How can an antibody hold a surface that is greasy in some places and charged in others? The target is an HPt domain-containing protein from Alphaproteobacteria, and the site lies mostly on its helices. Leucines, isoleucines and Phe60 offer oily surface, while Asp48, Glu55 and Glu58 bring negative charge and Lys7 a positive one. A binder must cover the first kind of surface without leaving the second kind unanswered.

Target sequence: MAFEEYKAEISLLLSQISGDPGNAHEIQMRLHTLFGTMRAEGLPVPEDLKTLEAELEESFGPAAPKT

The binder is an antibody Fv, a heavy and a light variable domain. Its residues carry the prefix H: or L: and are numbered sequentially along each chain; residues without a prefix belong to the target.

Starting design, the first reference: VH: EVQLVESGGGLVKPGGSLRLSCAASGFTVSDYWMSWVRQTPEKRLEWVATISDGGGETYFPDSVQGRFTISRDNAKNSLYLQMNSLRAEDTAVYYCARHYFLVPPLGFGSWGQGTTVTVSS VL: DIVMTQTPLSLSVTPGQPASISCKSSQSLVNSYGGAYLNWYLQKPGQSPQLLIYLVKIRKSGVPDRFSGSGSGTDFTLKISRVEAEDVGVYYCLQNTFYPYTFGGGTKVEIK

In silico complex, binder last:
């Protein structure tokens, strides 16, 4: 999967998080899963996107249990 | 660390031209959406130009459309604003800004120190 | 163009007290994908603007949790739960949902 396709999916999810406060945690979970998929495919996750994940976690709590 | 350093500001007569430069360090300019934002003497902030991370798309407000162009030089890791047919209303401090993430443009995350453009008779 | 109206134009706040800044848009900031790109900036004296909050409510890393953003549609609010001396400056909202991107007129926050 090309990195540009991941960027498009991230963009879509982010556009949804600010529009509906009731599903922000669900969208955060989908983003977390997407980053995991990128890592599983051997794609580097840029520092910007790691920062995004951390900022979402600070705002909404962890997407998944910490291990 | 991300740094943006603007240069090229100065005094110019109405109808004149100026080219602003923004030297970037700590990141690759072509990976990000980049913008110019200006602050008027009245302290109002105005968006001036945007270039997409691939450089294929550029955007301008009507107030500068057709007079300003935005470009970059990847070898120099630099962003440019070419300003033509300058008017008194273009007098401002011009900031180079990087959008916050490399996904669709989310706000202006990093700003330079600004360079002053004065358009006066 | 979408007009962003900030109120108040200025605030004078006793240290430790809360502050609230309103930003209203002339049209809904929600695009066809359901997103609103409403951002808050602080310009401290003698400095460039700094991003505080993006996507209405998400704090940038390093921004203290006493800052919070909220709102939807056309009405947005930045709150500072306890104003500190370092919070002095001019606050701006920005919508970048629709071209042309437009800023609010600014709210000056001072310590009294």

In the starting model, CDR-H3 lies along the helices, H:Asp53 forms a salt bridge with Lys7, and the light chain covers the region from Leu12 to Ser18 and the stretch around Glu55 and Phe60. No binder described here has been made or tested: structures and outcomes alike are computed, and every effect on binding is a prediction.

## Trial 1: L:Lys57→Pro

L:Lys57 sits in CDR-L2. What follows if its long, charged side chain becomes a compact, rigid proline?

The mutation ranks about level with the reference, which stays as it was. Both lysine and proline rest against Phe60. Elsewhere L:Tyr33 gains contact with Ser15, while L:Ala36 loses its backbone H-bond to Ser18 and L:Leu55 its contact with Ser18. Keeping the Phe60 contact may be why so little changes.

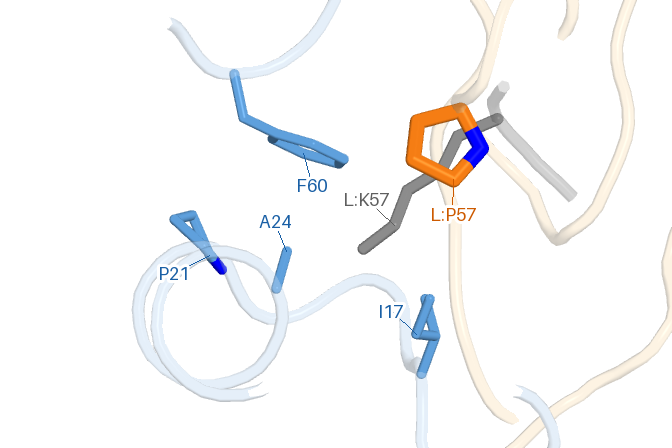
Close-up of L:Lys57→Pro with target residues Ile17, Pro21, Ala24 and Phe60; here and in later close-ups the old side chain is gray, the new one orange and the target blue. Here and below, any dashes link polar atoms that lie close in one sampled model; the text counts only contacts that most of the models share.

## Trial 2: H:Leu102→Phe with L:Tyr33→Asp

One mutation puts an aromatic ring in CDR-H3; the other swaps a ring for a small acid in CDR-L1. What does the pair do?

The pair ranks better and becomes the new reference. H:Leu102 touched only Pro46, whereas H:Phe102 reaches Phe3, Lys7, Pro46 and Asp48. L:Asp33 keeps the contact with Leu12 that tyrosine had, and H:Tyr32 loses its packing against Asp48. The larger ring probably helps by covering more surface, but the trial cannot divide the credit.

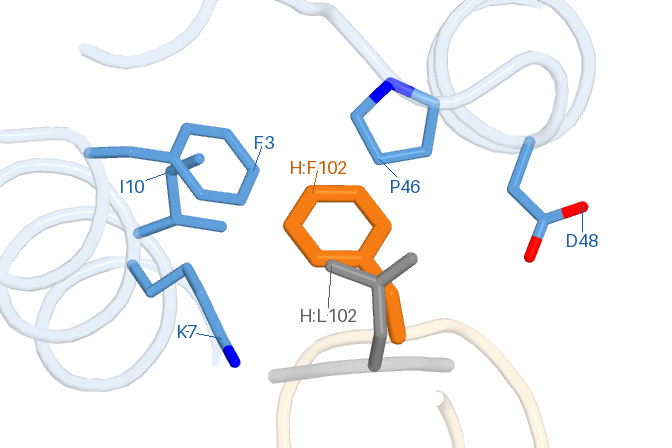
Close-up of H:Leu102→Phe with target residues Phe3, Lys7, Ile10, Pro46 and Asp48.

## Trial 3: H:Tyr32→Arg

H:Tyr32, in CDR-H1, is neutral and aromatic. Does a positive charge serve better there?

It is predicted to make no real difference, so tyrosine stays in the reference. The H-bond from H:Tyr32 to Asp48 gives way to a salt bridge from H:Arg32 to the same residue. One polar link seems to stand in for another.

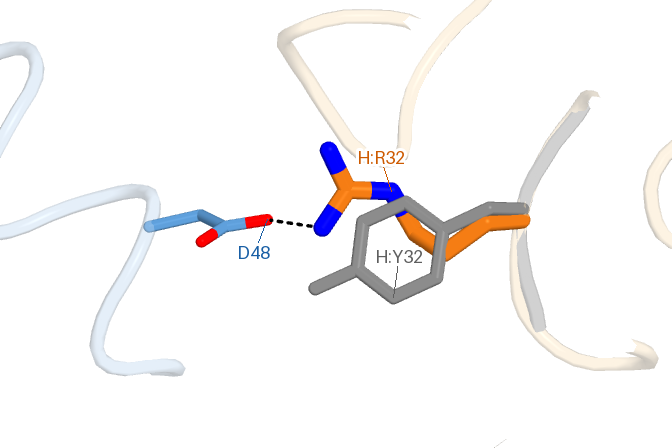
Close-up of H:Tyr32→Arg with target residue Asp48.

## Trial 4: L:Tyr54→Arg

L:Tyr54 belongs to the framework, right beside CDR-L2. Can arginine take over in a region that includes acidic residues?

This mutation ranks far worse, and the reference is unchanged. The tyrosine lies against Leu52 and Glu55 and also H-bonds to Glu55; the model cannot place the arginine with any confidence. Opposite charge alone apparently does not replace a ring that also offers a polar group.

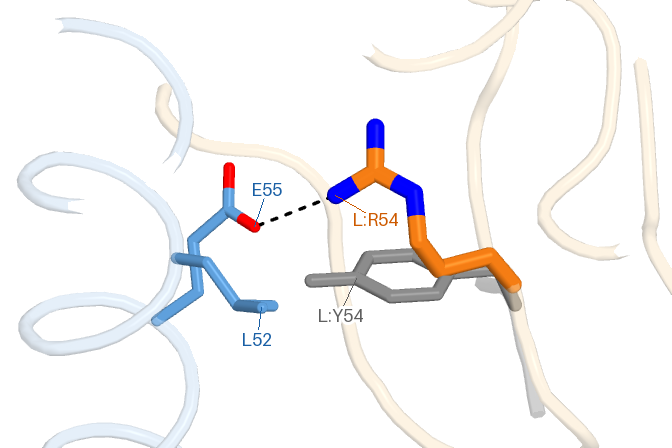
Close-up of L:Tyr54→Arg with target residues Leu52 and Glu55.

## Trial 5: L:Tyr54→Leu

What if the same position keeps a greasy side chain but gives up the ring and the hydroxyl?

Leucine is expected to hurt, and tyrosine stays. L:Leu54 makes only marginal contact with Glu55. L:Ser61 also loses its H-bond to Glu55, and H:Val103 its contact with Ile10. New H-bonds to Ser15, from L:Asn31 and from the backbone of L:Gly35, do not make up for this. The likely cost is the lost reach and polarity of tyrosine.

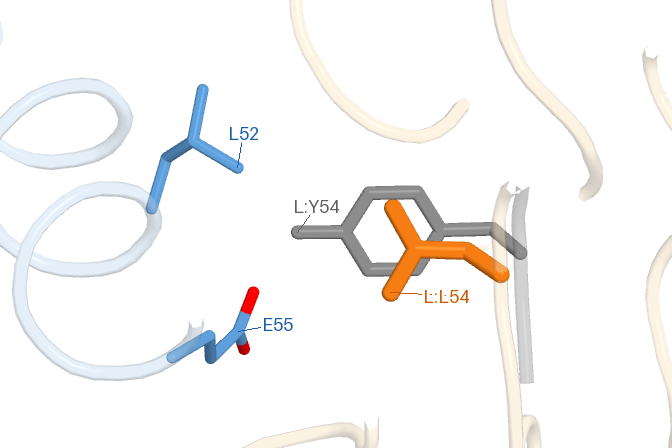
Close-up of L:Tyr54→Leu with target residues Leu52 and Glu55.

## Trial 6: L:Asp33→Trp

L:Asp33, in CDR-L1, arrived with the pair in trial 2. Would a large aromatic residue do more there?

The tryptophan is predicted to bind worse, so aspartate remains. Both side chains touch Leu12, and no other contact change is seen. The contacts therefore do not explain the drop.

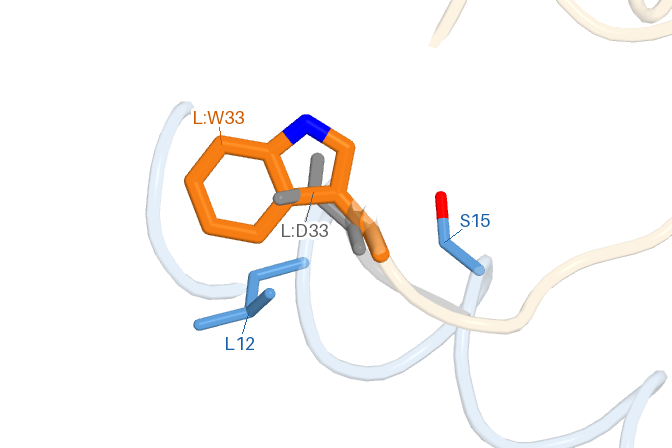
Close-up of L:Asp33→Trp with target residues Leu12 and Ser15.

## Trial 7: H:Phe101→Leu with L:Gly35→Glu

Here a CDR-H3 ring becomes a smaller greasy side chain, and a CDR-L1 glycine gains a long acidic one. How does the complex respond?

The pair is predicted to destabilize the complex severely, and neither mutation is kept. H:Phe101 had packed against Leu14, Asp48, Leu49 and Leu52, while L:Gly35 only grazed Ser15 and Ser18. Neither replacement is placed reliably. Glutamate's added bulk and charge may be to blame, but the pair leaves that open.

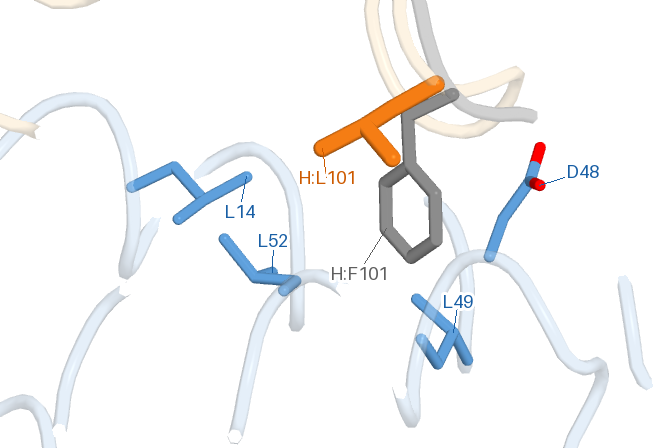
Close-up of H:Phe101→Leu with target residues Leu14, Asp48, Leu49 and Leu52.

## Trial 8: L:Gly35→Ser

Does L:Gly35 tolerate a much smaller addition, the short polar side chain of serine?

Serine ranks worse, and glycine stays. This happens although L:Ser35 now packs against Ser15, H:Tyr32 touches Asp48, and L:Gly34 gains a backbone-to-backbone H-bond with Gly19. The one listed loss is the contact between L:Asp33 and Leu12. Perhaps even a small side chain is unwelcome here, but the contacts do not show why.

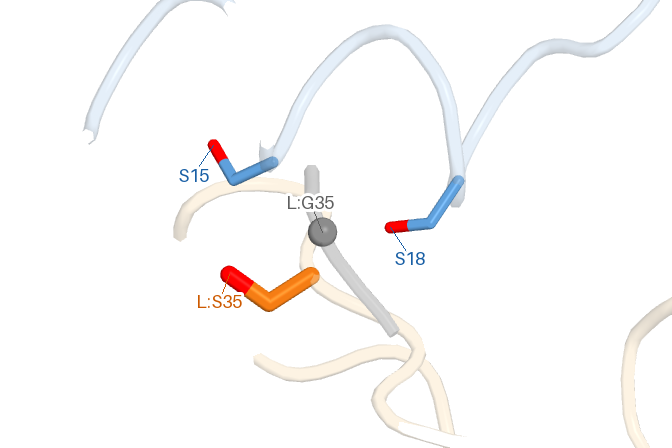
Close-up of L:Gly35→Ser with target residues Ser15 and Ser18.

## Trial 9: H:Pro104→Tyr with L:Ala36→Thr

A proline in CDR-H3 becomes a large aromatic residue, and an alanine in CDR-L1 becomes a branched polar one. Is there a gain?

No: the pair is expected to hurt, and the reference stands. H:Tyr104 meets Ser11 as slightly as proline did, and residue L:36 keeps its backbone H-bond to Ser18. L:Asp33 trades its contact with Leu12 for a backbone H-bond to Ser15. The extra bulk gains no new target contact of its own, and blame cannot be assigned.

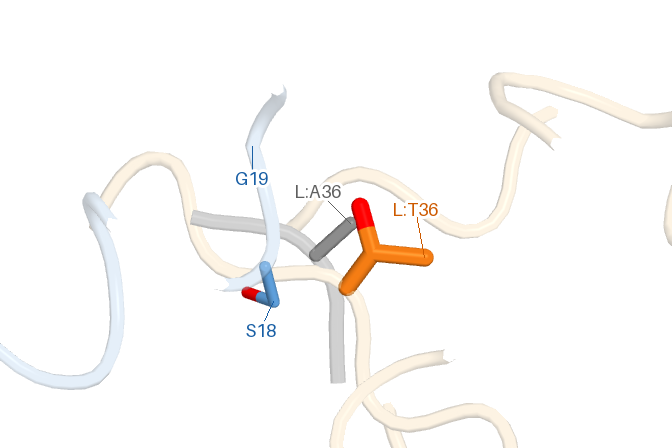
Close-up of L:Ala36→Thr with target residues Ser18 and Gly19.

## Trial 10: L:Lys57→Arg

Back in CDR-L2, what if L:Lys57 keeps its positive charge but takes arginine's larger head?

Arginine ranks better and joins the reference. The lysine side chain H-bonded to the backbone of Ile17 and touched Phe60. L:Arg57 H-bonds to the backbone of Ser18 instead, keeps Phe60 and adds Pro21; H:Tyr32 also packs on Asp48 again. Arginine's greater size plausibly lets it cover more while still meeting a polar partner.

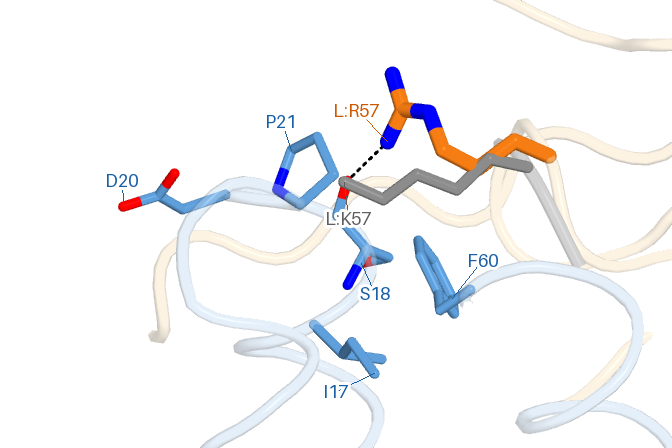
Close-up of L:Lys57→Arg with target residues Ile17, Ser18, Asp20, Pro21 and Phe60.

## Trial 11: L:Tyr54→Ser

Is a hydroxyl enough at L:54 when the aromatic ring is gone?

The serine is predicted to bind worse, and tyrosine is retained. L:Ser54 has no lasting contact with the target, so both the packing and the H-bond to Glu55 disappear, as does the H-bond from L:Ser61 to Glu55. Serine is probably too small to stand in for tyrosine.

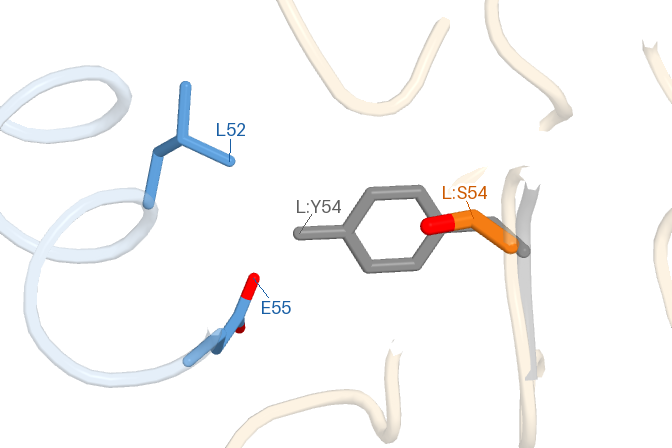
Close-up of L:Tyr54→Ser with target residues Leu52 and Glu55.

## Trial 12: H:Phe101→Tyr with L:Tyr54→Leu

This trial adds a hydroxyl to the CDR-H3 ring and removes one from the framework. Can the first offset the second?

The combination ranks worse and is not carried forward. H:Tyr101 keeps Asp48 and Leu52 and gains an H-bond to Glu55, but L:Leu54 loses steady contact with the target. Since leucine at L:54 also ranked worse alone, it probably accounts for at least part of the loss; the effect of H:Tyr101 stays unknown.

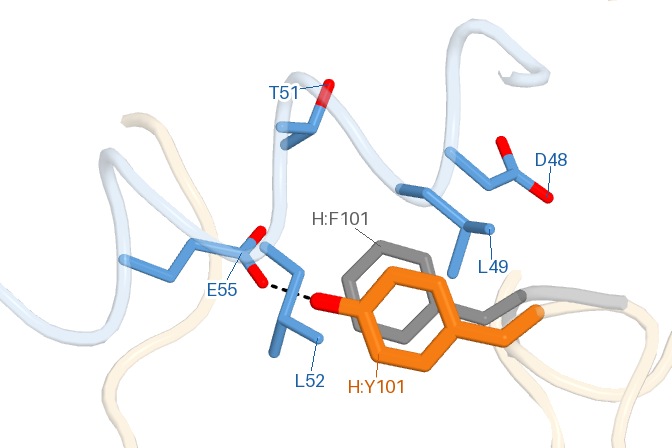
Close-up of H:Phe101→Tyr with target residues Asp48, Leu49, Thr51, Leu52 and Glu55.

## Trial 13: H:Phe101→Leu

This mutation appeared in trial 7 beside L:Gly35→Glu. What does it do alone, with L:Arg57 now in place?

By itself it is predicted to stabilize the complex, and it enters the reference. H:Leu101 keeps Asp48 and Leu52 and adds Thr51, while H:Phe102 gains a backbone H-bond to Asp48. A smaller greasy side chain seems sufficient here. The result also shifts suspicion for trial 7 towards the glutamate, though the reference has changed since then.

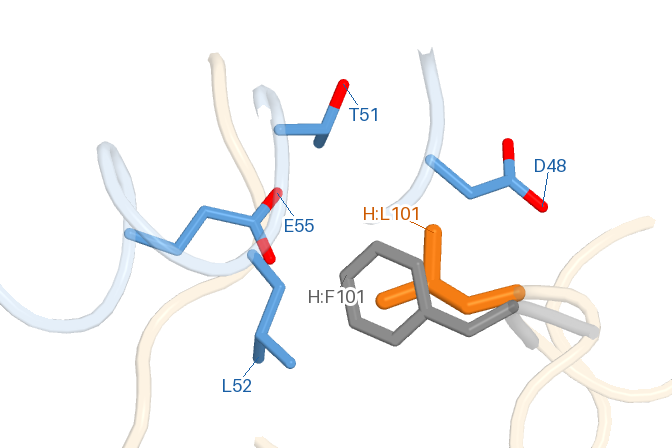
Close-up of H:Phe101→Leu with target residues Asp48, Thr51, Leu52 and Glu55.

## Trial 14: H:Leu106→Pro with L:Arg59→Lys

One mutation stiffens CDR-H3; the other exchanges one positive residue for another in CDR-L2. Do they matter together?

They rank better together, and both are carried forward. H:Leu106 had no steady target contact, whereas H:Pro106 packs on Leu14. L:Lys59 keeps the backbone H-bond to Ser59 and adds a salt bridge with Glu58. H:Val103 gains Lys7 but loses Ser11, H:Pro105 gains Ser11, L:Tyr37 gains Ser15, and H:Leu101 loses Thr51. The new pairing of opposite charges is a plausible contributor, but the two mutations are not separated.

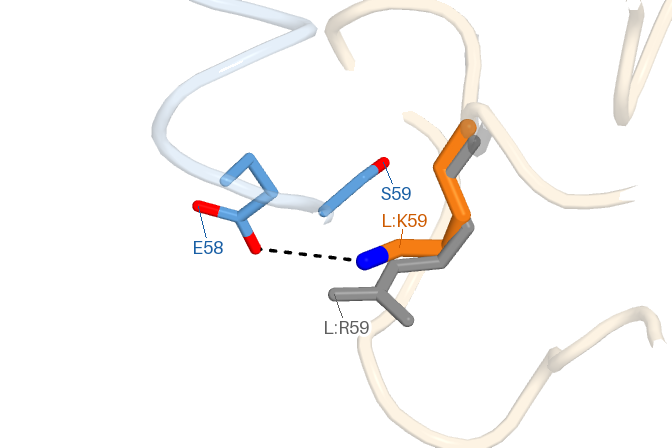
Close-up of L:Arg59→Lys with target residues Glu58 and Ser59.

## Trial 15: H:Phe102→Pro with L:Arg57→Ile

What happens when the CDR-H3 ring becomes proline and the CDR-L2 arginine becomes a greasy, uncharged residue?

The pair ranks far worse, so the reference keeps both originals. H:Phe102 had touched Phe3, Lys7, Ile10, Val45, Asp48 and Leu49; H:Pro102 only skims Lys7, Asp48 and Leu49 and lacks the backbone H-bond to Asp48. L:Ile57 keeps Phe60 but loses Pro21 and the H-bond to the backbone of Ser18. A new salt bridge from H:Arg98 to Asp48 does not compensate. Lost aromatic surface is a likely factor, though the shares are unknown.

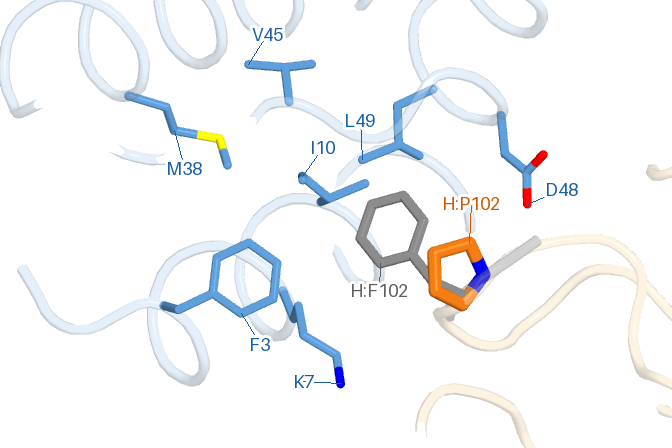
Close-up of H:Phe102→Pro with target residues Phe3, Lys7, Ile10, Met38, Val45, Asp48 and Leu49.

## Trial 16: H:Pro104→Ser with L:Val56→Ser

Two residues at the edge of the contact, in CDR-H3 and CDR-L2, both become serine. Does it matter?

It is predicted to destabilize the complex greatly, and neither serine is kept. Yet residue H:104 still brushes Ser11 and residue L:56 still brushes Ser18. The one listed loss is the H-bond from L:Arg57 to the backbone of Ser18, which hardly explains so large a drop.

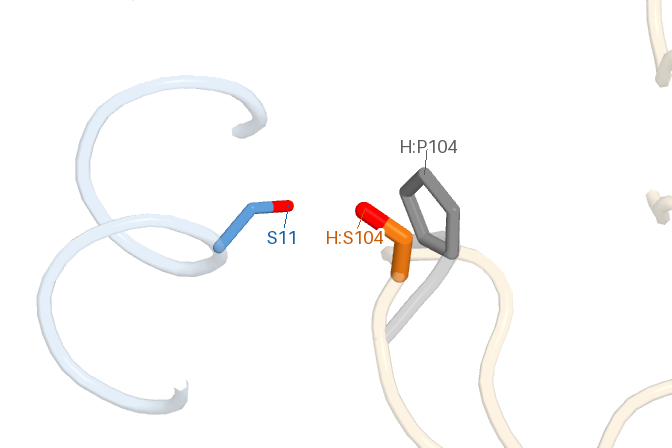
Close-up of H:Pro104→Ser with target residue Ser11.

## Trial 17: H:Tyr32→Lys with H:Phe102→Asn

Can a positive charge in CDR-H1 and a small polar side chain in CDR-H3 replace two aromatic residues?

The pair is expected to hurt badly, and both aromatics stay. H:Lys32 forms a salt bridge with Asp48 in place of tyrosine's H-bond and packing. H:Asn102 barely meets Lys7 and Asp48, losing the rest of phenylalanine's contacts and its backbone H-bond. Contacts of H:Pro105 with Ser11 and L:Lys59 with Glu58 also vanish. Asparagine is probably too small and polar for this greasy patch, but the pair does not prove it.

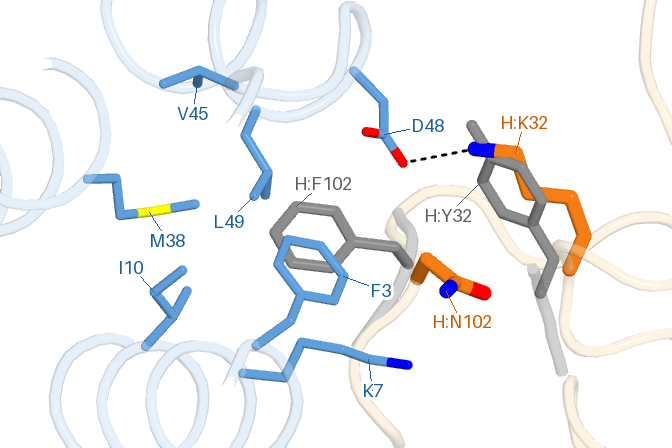
Close-up of H:Phe102→Asn and H:Tyr32→Lys with target residues Phe3, Lys7, Ile10, Met38, Val45, Asp48 and Leu49.

## Trial 18: L:Arg57→Gly with L:Ile58→Arg

What if CDR-L2 loses its arginine side chain at L:57 and gains one at L:58, where a greasy residue sat?

The pair ranks far worse, and the reference stands. L:Arg57 had held the backbone of Ser18, Pro21 and Phe60, and L:Ile58 had packed against Glu55, Leu56 and Phe60. Neither new residue is modelled with confidence. Moving the charge one position along probably sacrifices greasy contact, but the two effects cannot be told apart.

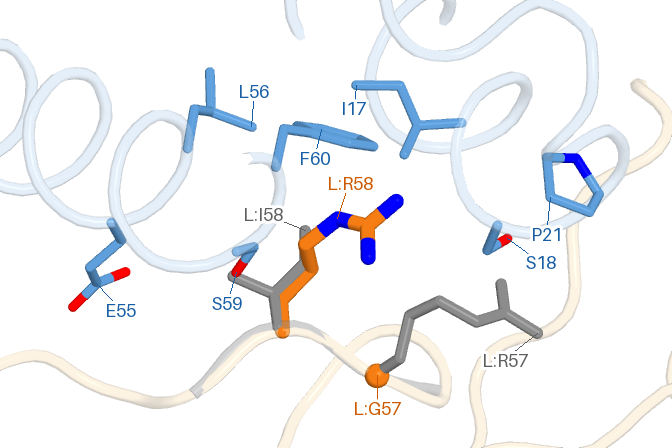
Close-up of L:Ile58→Arg and L:Arg57→Gly with target residues Ile17, Ser18, Pro21, Glu55, Leu56, Ser59 and Phe60.

## What this target wants from a binder

The best design is the reference left by trial 14. It carries H:Phe101→Leu, H:Leu102→Phe, H:Leu106→Pro, L:Tyr33→Asp, L:Lys57→Arg and L:Arg59→Lys, and is predicted to bind far better than the start.

Best design: VH: EVQLVESGGGLVKPGGSLRLSCAASGFTVSDYWMSWVRQTPEKRLEWVATISDGGGETYFPDSVQGRFTISRDNAKNSLYLQMNSLRAEDTAVYYCARHYLFVPPPGFGSWGQGTTVTVSS VL: DIVMTQTPLSLSVTPGQPASISCKSSQSLVNSDGGAYLNWYLQKPGQSPQLLIYLVRIKKSGVPDRFSGSGSGTDFTLKISRVEAEDVGVYYCLQNTFYPYTFGGGTKVEIK

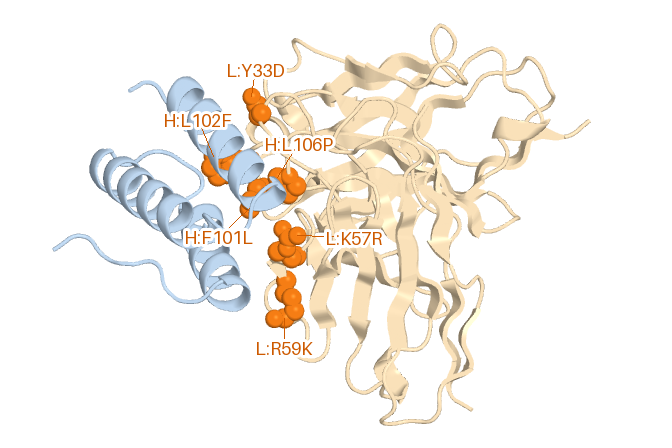
The whole final complex, with the target pale blue, the binder pale orange and the side chains that differ from the start shown as orange spheres.

The predictions favor a greasy CDR-H3 on the helices. Position H:102 appears to want a large aromatic side chain over Phe3, Lys7 and Ile10, though every change there came with a partner. At H:101, leucine is favored over phenylalanine.

The clearest light-chain lesson is L:Tyr54: arginine, leucine and serine all rank worse, so both its ring and its H-bond to Glu55 seem worth keeping. At L:57, arginine is favored over lysine, with proline about equal to lysine. A greasy residue at L:58 and a lysine at L:59, near Glu58, look useful but were not tested alone.

H:32 is more forgiving, since tyrosine and arginine rank alike beside Asp48. L:Gly35 is best left without a side chain, and tryptophan is best avoided at L:33. Changes at H:104 fared poorly, but only in pairs. Above all, a new contact does not guarantee a better prediction, as L:Gly35→Ser shows.